A tyrosine near the N terminus, its aromatic ring offered up by a helix, is the landmark of this binding site. It belongs to an XRE family transcriptional regulator from Rhodospirillaceae, possibly represented here by a single domain.

Target sequence: MSDPDLTTIHYVDTHVGQKIRQRRIALNMDQESLARRVGVSFQQIQKYERGTNRVSASRLFDIARALGVEVGFFFRDLENGDPGKNAAVADTMRGLALDTTGEPDPMKHAQSIELARAFWALPDDGMRSTFVSLLNSMSRSED

The binder has 65 residues, arranged as two helices joined by a loop.

Starting sequence: GEEEKKKIRKHIKKIKKELKYAFKELEKLIKAGPKAEHNDYYIGLTINNIIMFFELIEELEEKLQ

Backbone model:
Amino acid sequence: MSDPDLTTIHYVDTHVGQKIRQRRIALNMDQESLARRVGVSFQQIQKYERGTNRVSASRLFDIARALGVEVGFFFRDLENGDPGKNAAVADTMRGLALDTTGEPDPMKHAQSIELARAFWALPDDGMRSTFVSLLNSMSRSED
Amino acid sequence: GEEEKKKIRKHIKKIKKELKYAFKELEKLIKAGPKAEHNDYYIGLTINNIIMFFELIEELEEKLQ
Repeated sequence: MSDPDLTTIHYVDTHVGQKIRQRRIALNMDQESLARRVGVSFQQIQKYERGTNRVSASRLFDIARALGVEVGFFFRDLENGDPGKNAAVADTMRGLALDTTGEPDPMKHAQSIELARAFWALPDDGMRSTFVSLLNSMSRSED
Repeated sequence: GEEEKKKIRKHIKKIKKELKYAFKELEKLIKAGPKAEHNDYYIGLTINNIIMFFELIEELEEKLQ
């Protein structure tokens, strides 16, 4: 039994956990089903996916088989998680939430989230496409 | 058939629910700021997950055509 060391959660464990969750959801599989196929408790799957329990090499092999992937799948995009590659994207997202002085701007942040929620609340992709076309048209008019 | 399309619609609904959670996670990461440990990495990881889920929904919706 590994006793979680809450002071040593490694970012790779978080990455692996999110890849497990990502693949499981893509297969339309719930956590309980994955737990049964791997032979662990439902709670262990939850902790693996959150990165709060380290996954042993043998257990990761079992999870890979249950999810129909090679073990290497769980480490894909780790270079994309490199601070250098993700820093520009992260700065862009934080800039959407901050004013020109670098202070948080709750208005910009809230507006971006509300826009995303409203966009995906639209009833179908035809409406979403129409909305994007309208926004682009309005932006060109302002130019 | 209609049974297959019904299963696909249910799957899309589950993915959309996961997207809502991913956007909430992104909000938390942005609020935590660049001083939080590995904040840039976690933001990037969350954005990649959001993109992957959008692409999966597009793929599934093509099957409904």

All structures and binding outcomes described here come from computational prediction, not measurement. Each round mutates the working design, meaning the best so far, and is judged against it. Mutations carry forward only where stated.

Round 1 is H11R/E27D/Y41F. On the binder's first helix, His11 hydrogen bonds to the backbone of target Ile25 and rests against Asn28, while Glu27 has no lasting partner. On the second, Tyr41 lies against target Tyr11, His15, Leu78 and Gly81, hydrogen bonding to His15. The variant comes out far behind in the prediction. It cannot be placed reliably on the target, and no single mutation can be blamed.

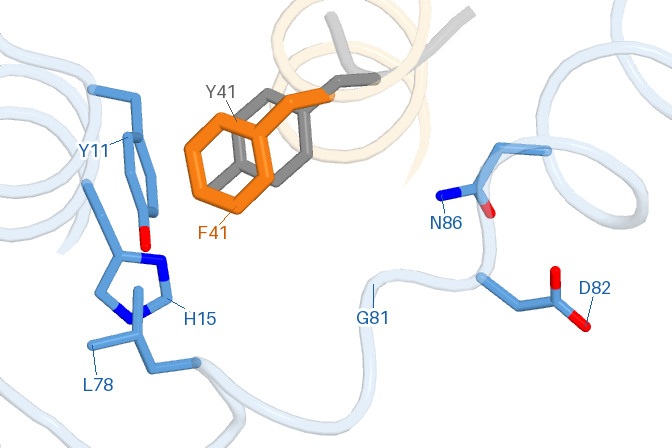
Y41F, with the old side chain gray, the new one orange, and target residues including Tyr11, His15 and Leu78 blue. In every panel, a dashed line is a polar contact in that particular model; the discussion ignores those that don't recur across predictions.

Round 2, P34R, replaces a loop proline that touches target Arg94. The prediction is about level. The binder shifts and Arg34 finds no regular partner, suggesting that the proline contact is dispensable.

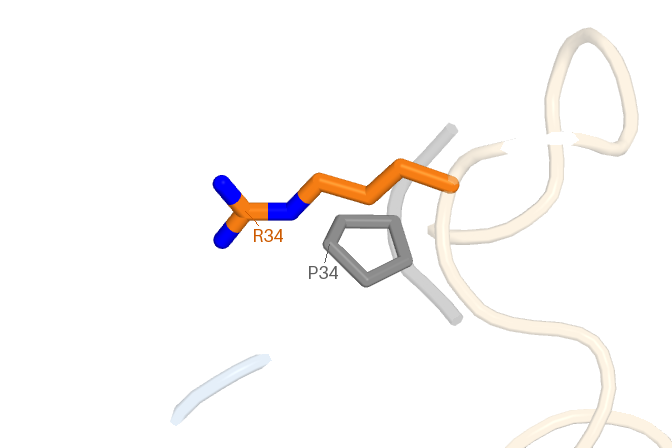
P34R, with the old binder laid onto the new pose and no target residue near enough to draw.

Round 3 makes H11E alone, changing the histidine beside target Ile25 and Asn28. This is expected to hurt badly, and no dependable pose emerges. A likely reason is that histidine can donate a hydrogen bond to a backbone carbonyl, which charged glutamate cannot.

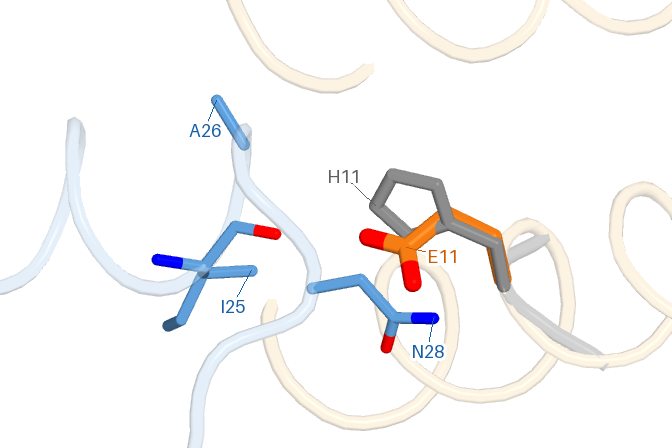
H11E laid onto the earlier pose, beside target Ile25, Ala26 and Asn28.

Round 4, P34Q/M52G, alters the proline by target Arg94 and a second-helix methionine lying on target Gln22. The predicted standing hardly changes. Gln34 makes no stable contact and Gly52 only grazes Gln22, but the binder moves, bringing its Lys16 to target Met107 and its Leu19 to Pro106 and Ala110. These gains may offset the losses.

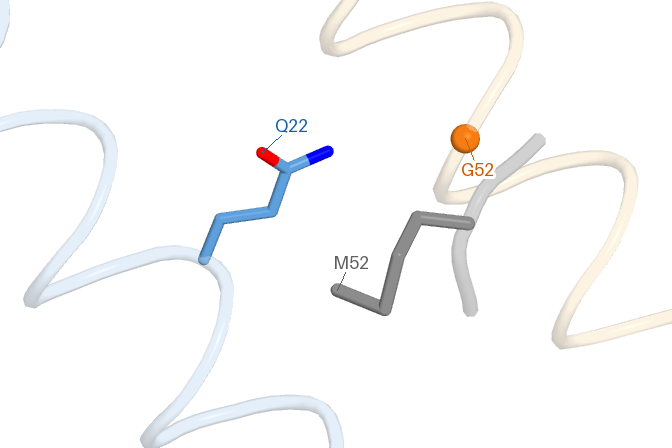
M52G beside target Gln22.

In round 5, E27V replaces the first-helix glutamate that has no regular target partner. It is expected neither to help nor to hurt. The pose shifts, but valine is equally unengaged, so this position probably contributes little here.

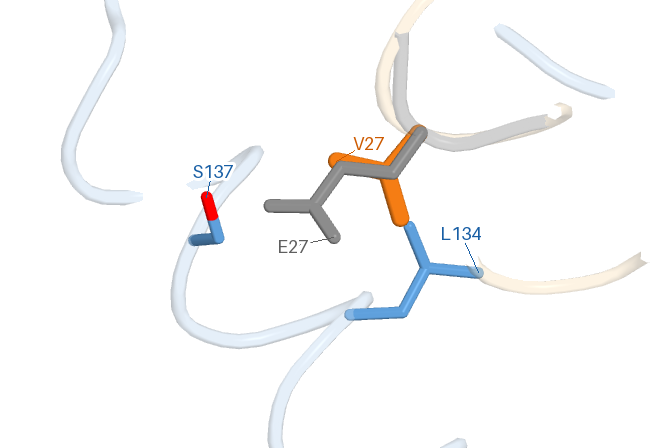
E27V near target Leu134 and Ser137, with the old binder laid onto the new pose.

Round 6 is A22D/Y41F. Binder Ala22, on the first helix, has no settled contact, while Tyr41 sits against target Tyr11, His15, Leu78 and Gly81. The pair comes out ahead in the prediction and enters the working design. In an adjusted pose, Asp22 forms a salt bridge with target Arg21, which also gains contacts with binder Glu18 and Phe53. Phe41 keeps Tyr11 and Leu78 but loses the hydrogen bond. The new charge pair is a plausible cause, though the two mutations are not separated here.

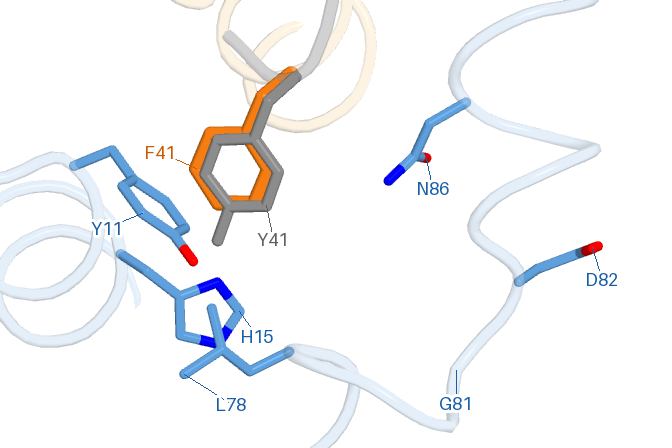
Y41F among target residues including Tyr11, His15 and Leu78.

Round 7 puts G44S/N49L/F53T into the second helix. Gly44 brushes target Asn86, Asn49 hydrogen bonds to target Gln18 and Gln22, and Phe53 covers target Arg21, Gln22 and Ile25. Together they are expected to hurt severely, leaving no trustworthy pose. Leucine cannot replace the amide's hydrogen bonds and threonine is much smaller than the ring, so either could be responsible, as could the serine.

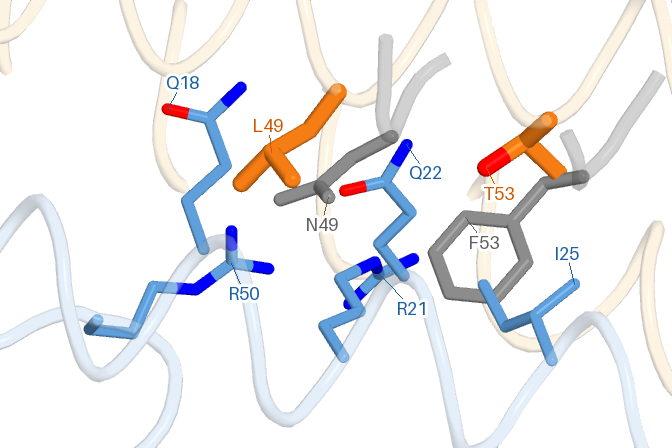
N49L and F53T with target residues including Gln18, Arg21, Gln22 and Ile25.

Round 8 is I15A/E37R/I47V. First-helix Ile15 just reaches target Ile25, loop residue Glu37 has no fixed partner, and second-helix Ile47 leans on target Met93. The prediction puts this variant ahead, and it becomes the working design. Ala15 and Arg37 add no contacts, but Val47 meets target Val89, Met93 and Ile113. The binder resettles, its Lys14 reaching Ile25 and its Leu19 reaching Pro106 and Ala110. Smaller side chains may allow a closer fit, although no one mutation can take the credit.

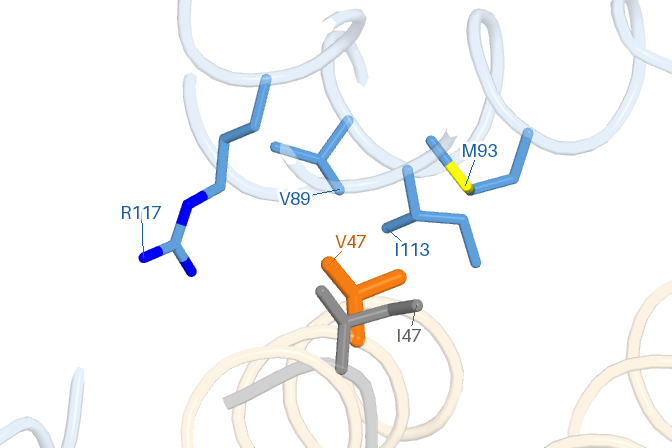
I47V with target Val89, Met93, Ile113 and Arg117.

Round 9, F41I/F53G, exchanges two binder rings: Phe41, now on target Tyr11, His15 and Leu78, and Phe53, on Arg21, Gln22 and Ile25. The result falls far behind in the prediction. No reliable placement is found, probably because the second helix loses broad packing surfaces at two separate points.

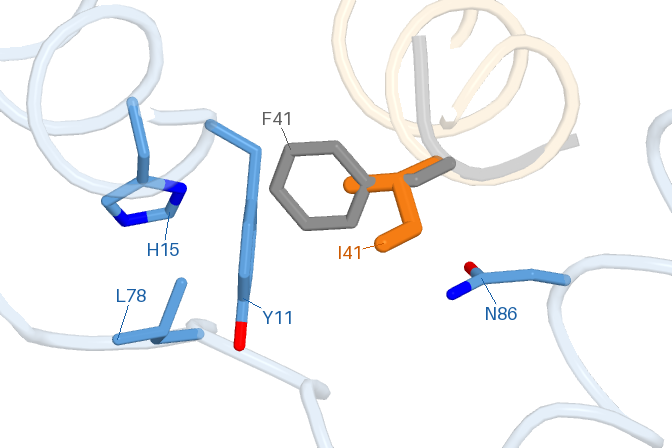
F41I laid onto the earlier pose, with target Tyr11, His15, Leu78 and Asn86.

Round 10, D22N, turns the aspartate paired with target Arg21 into a neutral amide. The mutation is expected to hurt. Asn22 holds no contact, Arg21 loses its backbone hydrogen bond with binder Glu18 and its packing with Phe53, and binder Lys14 leaves Ile25. Since the two side chains are similar in size, charge is the likely difference.

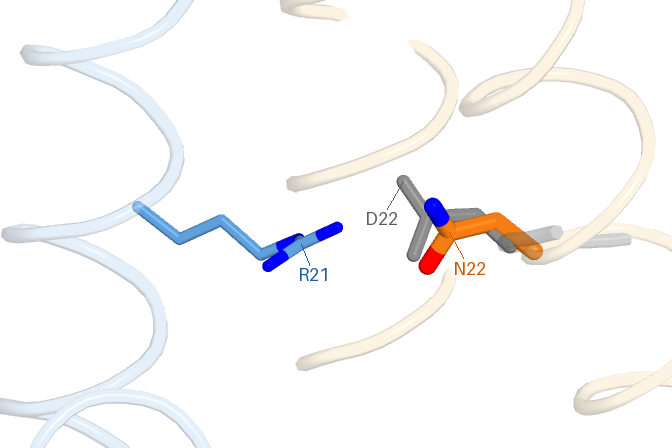
D22N beside target Arg21.

Round 11 makes F41I by itself, at the ring touching target Tyr11, His15 and Leu78. In the prediction it lands far behind. Ile41 retains only Tyr11, and the displaced binder loses contact with target Pro106 and Ala110. A branched aliphatic group apparently cannot span this patch as a flat ring does.

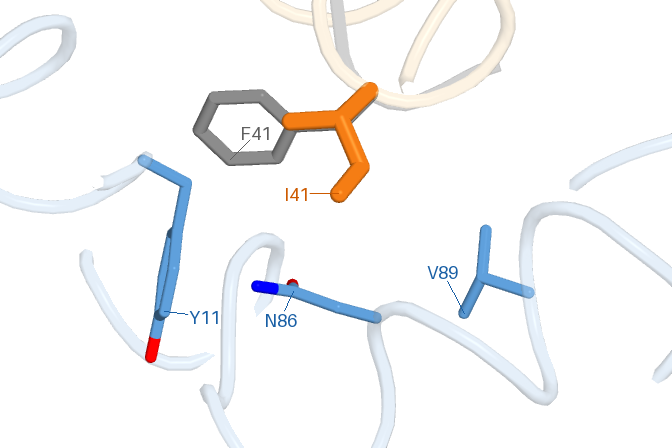
F41I with target Tyr11, Asn86 and Val89, the old binder laid onto the new pose.

Round 12, V47L, enlarges the valine that meets target Val89, Met93 and Ile113. The two designs come out roughly even in the prediction. Yet the pose shifts, Leu47 has no persistent partner, and packing against target Pro106 and Ala110 disappears. The contacts do not explain this tolerance.

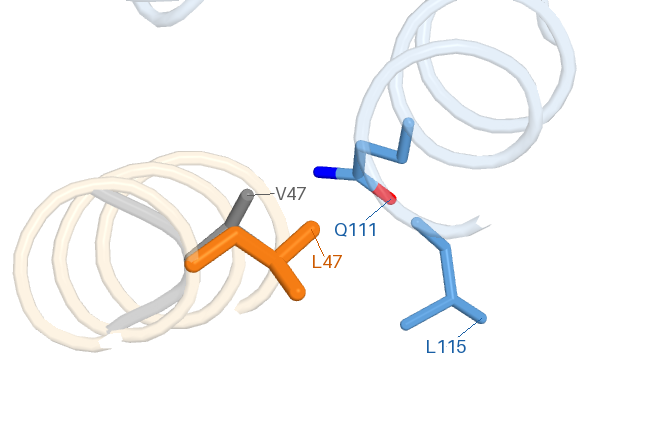
V47L near target Gln111 and Leu115, with the old binder laid onto the new pose.

Round 13, M52V, shortens the side chain resting on target Gln22. It is expected to help and joins the working design. Val52 still touches Gln22. Binder Asn48 switches its hydrogen bonding from target Arg117 to Lys19 and Gln22, binder Glu55 forms a salt bridge with Arg117, and binder Ile51 leaves target Glu114. Valine may make room for this polar network while keeping packing that glycine could not supply.

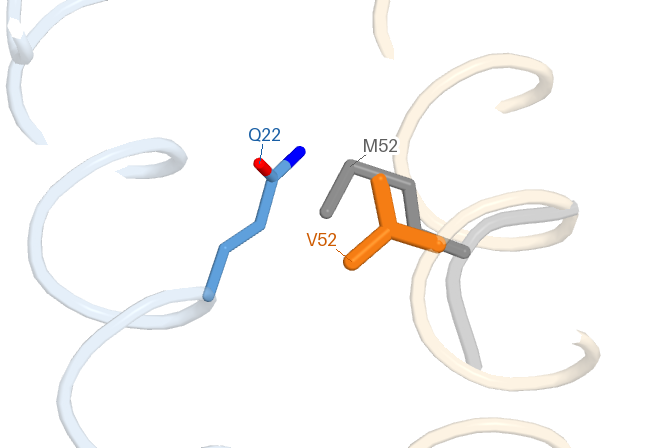
M52V against target Gln22.

Round 14 is A15F/N39I/I43A. Binder Ala15 skims target Ile25, while on the second helix Asn39 hydrogen bonds to target Arg94 and Ile43 sits on Ala90 and Met93. The prediction leaves this variant far behind. It adopts a different pose, with Ile39 and Ala43 disengaged and Phe15 just brushing target Asn28. Lost second-helix contacts, added bulk at position 15, or both may be responsible.

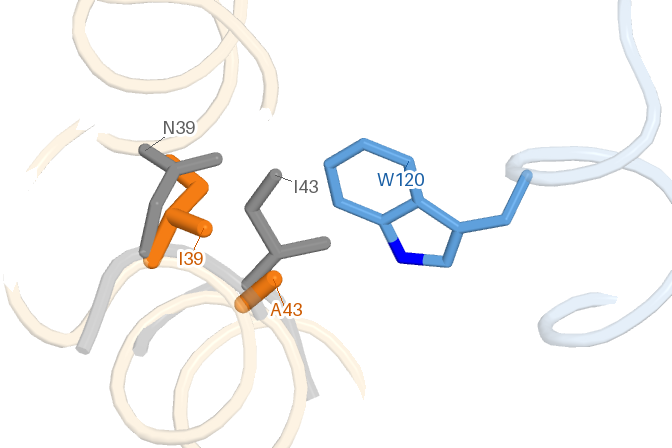
I43A and N39I with target Trp120, the old binder laid onto the new pose.

Round 15 brings E18D/L26R/F54S. On the first helix, Glu18 pairs with target Arg21 and touches Ile25, and Leu26 rests on target Met93 and Leu98. Second-helix Phe54 grazes target Glu114. The combination is expected to hurt greatly. Asp18 preserves the glutamate's contacts, but Arg26 only skims target Arg94 and Ala97, Ser54 scarcely reaches Ile113, and binder Ile30 leaves Met93. Putting a charge on a hydrophobic patch is a reasonable suspect, though it is not tested alone.

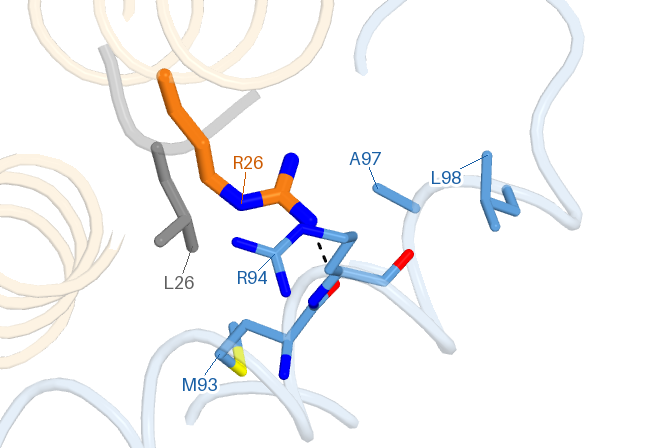
L26R with target Met93, Arg94, Ala97 and Leu98.

Round 16, E18R, changes the glutamate that makes a salt bridge and a backbone hydrogen bond with target Arg21. It comes out far behind in the prediction. Arg18 still touches target Ile25 but lies close to the positive charges of Arg21 and Arg24, and contacts as distant as target Tyr11 and His15 are disturbed. Repulsion replacing attraction is the likely cause.

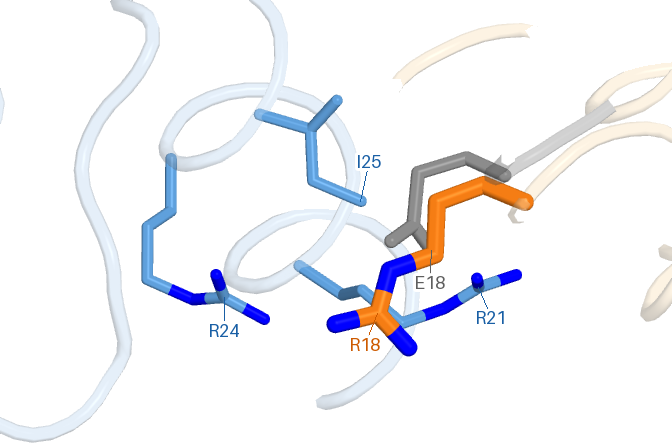
E18R with target Arg21, Arg24 and Ile25.

Round 17 is H11Q/Y42P. Binder His11 engages target Ile25 and Asn28, and second-helix Tyr42 lies on target Tyr11 and Thr14. These mutations are expected to hurt heavily. In a shifted pose, Gln11 keeps Asn28 and bonds to the backbone of target Ala26, while Pro42 has no stable contact. Proline removes a ring and may distort the helix, but the glutamine could also contribute.

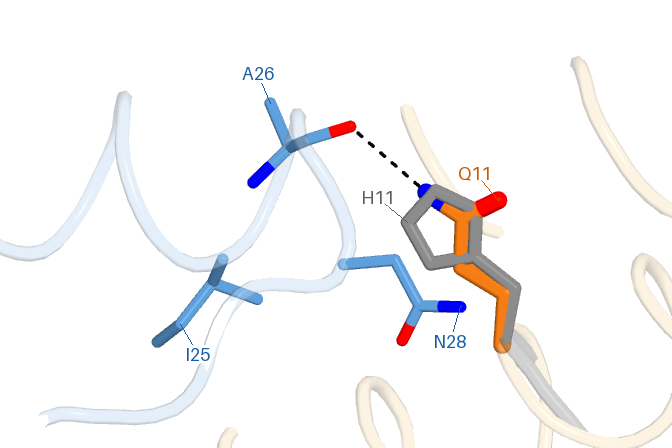
H11Q with target Ile25, Ala26 and Asn28, the old binder laid onto the new pose.

The best design overall is that of round 13, carrying I15A/A22D/E37R/Y41F/I47V/M52V. It comes out far ahead of the start in the prediction, with a confidently modelled interface.

Final sequence: GEEEKKKIRKHIKKAKKELKYDFKELEKLIKAGPKARHNDFYIGLTVNNIIVFFELIEELEEKLQ

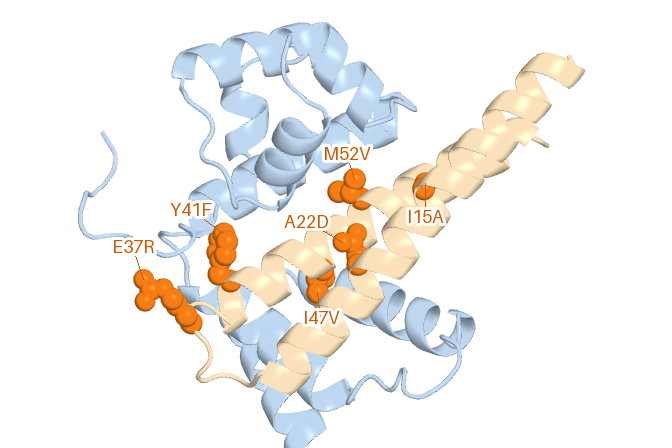
The final complex, with the target pale blue, the binder pale orange, and side chains that differ from the start as orange spheres.

For this target, the predictions favor acidic side chains at binder positions 18 and 22, facing Arg21, an aromatic ring at 41 against Tyr11, His15 and Leu78, and histidine at 11 beside the Ile25 backbone. At 52, they prefer compact valine to methionine against Gln22. Single mutations support each of these preferences.

Combined mutations suggest, less firmly, keeping binder Leu26 and Ile43 on the hydrophobic surface around target Met93, the amides of Asn39 and Asn49 for hydrogen bonding, and the rings of Tyr42 and Phe53 for packing. Binder positions 27, 34 and 47 tolerate the single substitutions tried. The designs predicted to bind best avoid a positive charge at 18, a neutral residue at 22, glutamate at 11 and the loss of the ring at 41.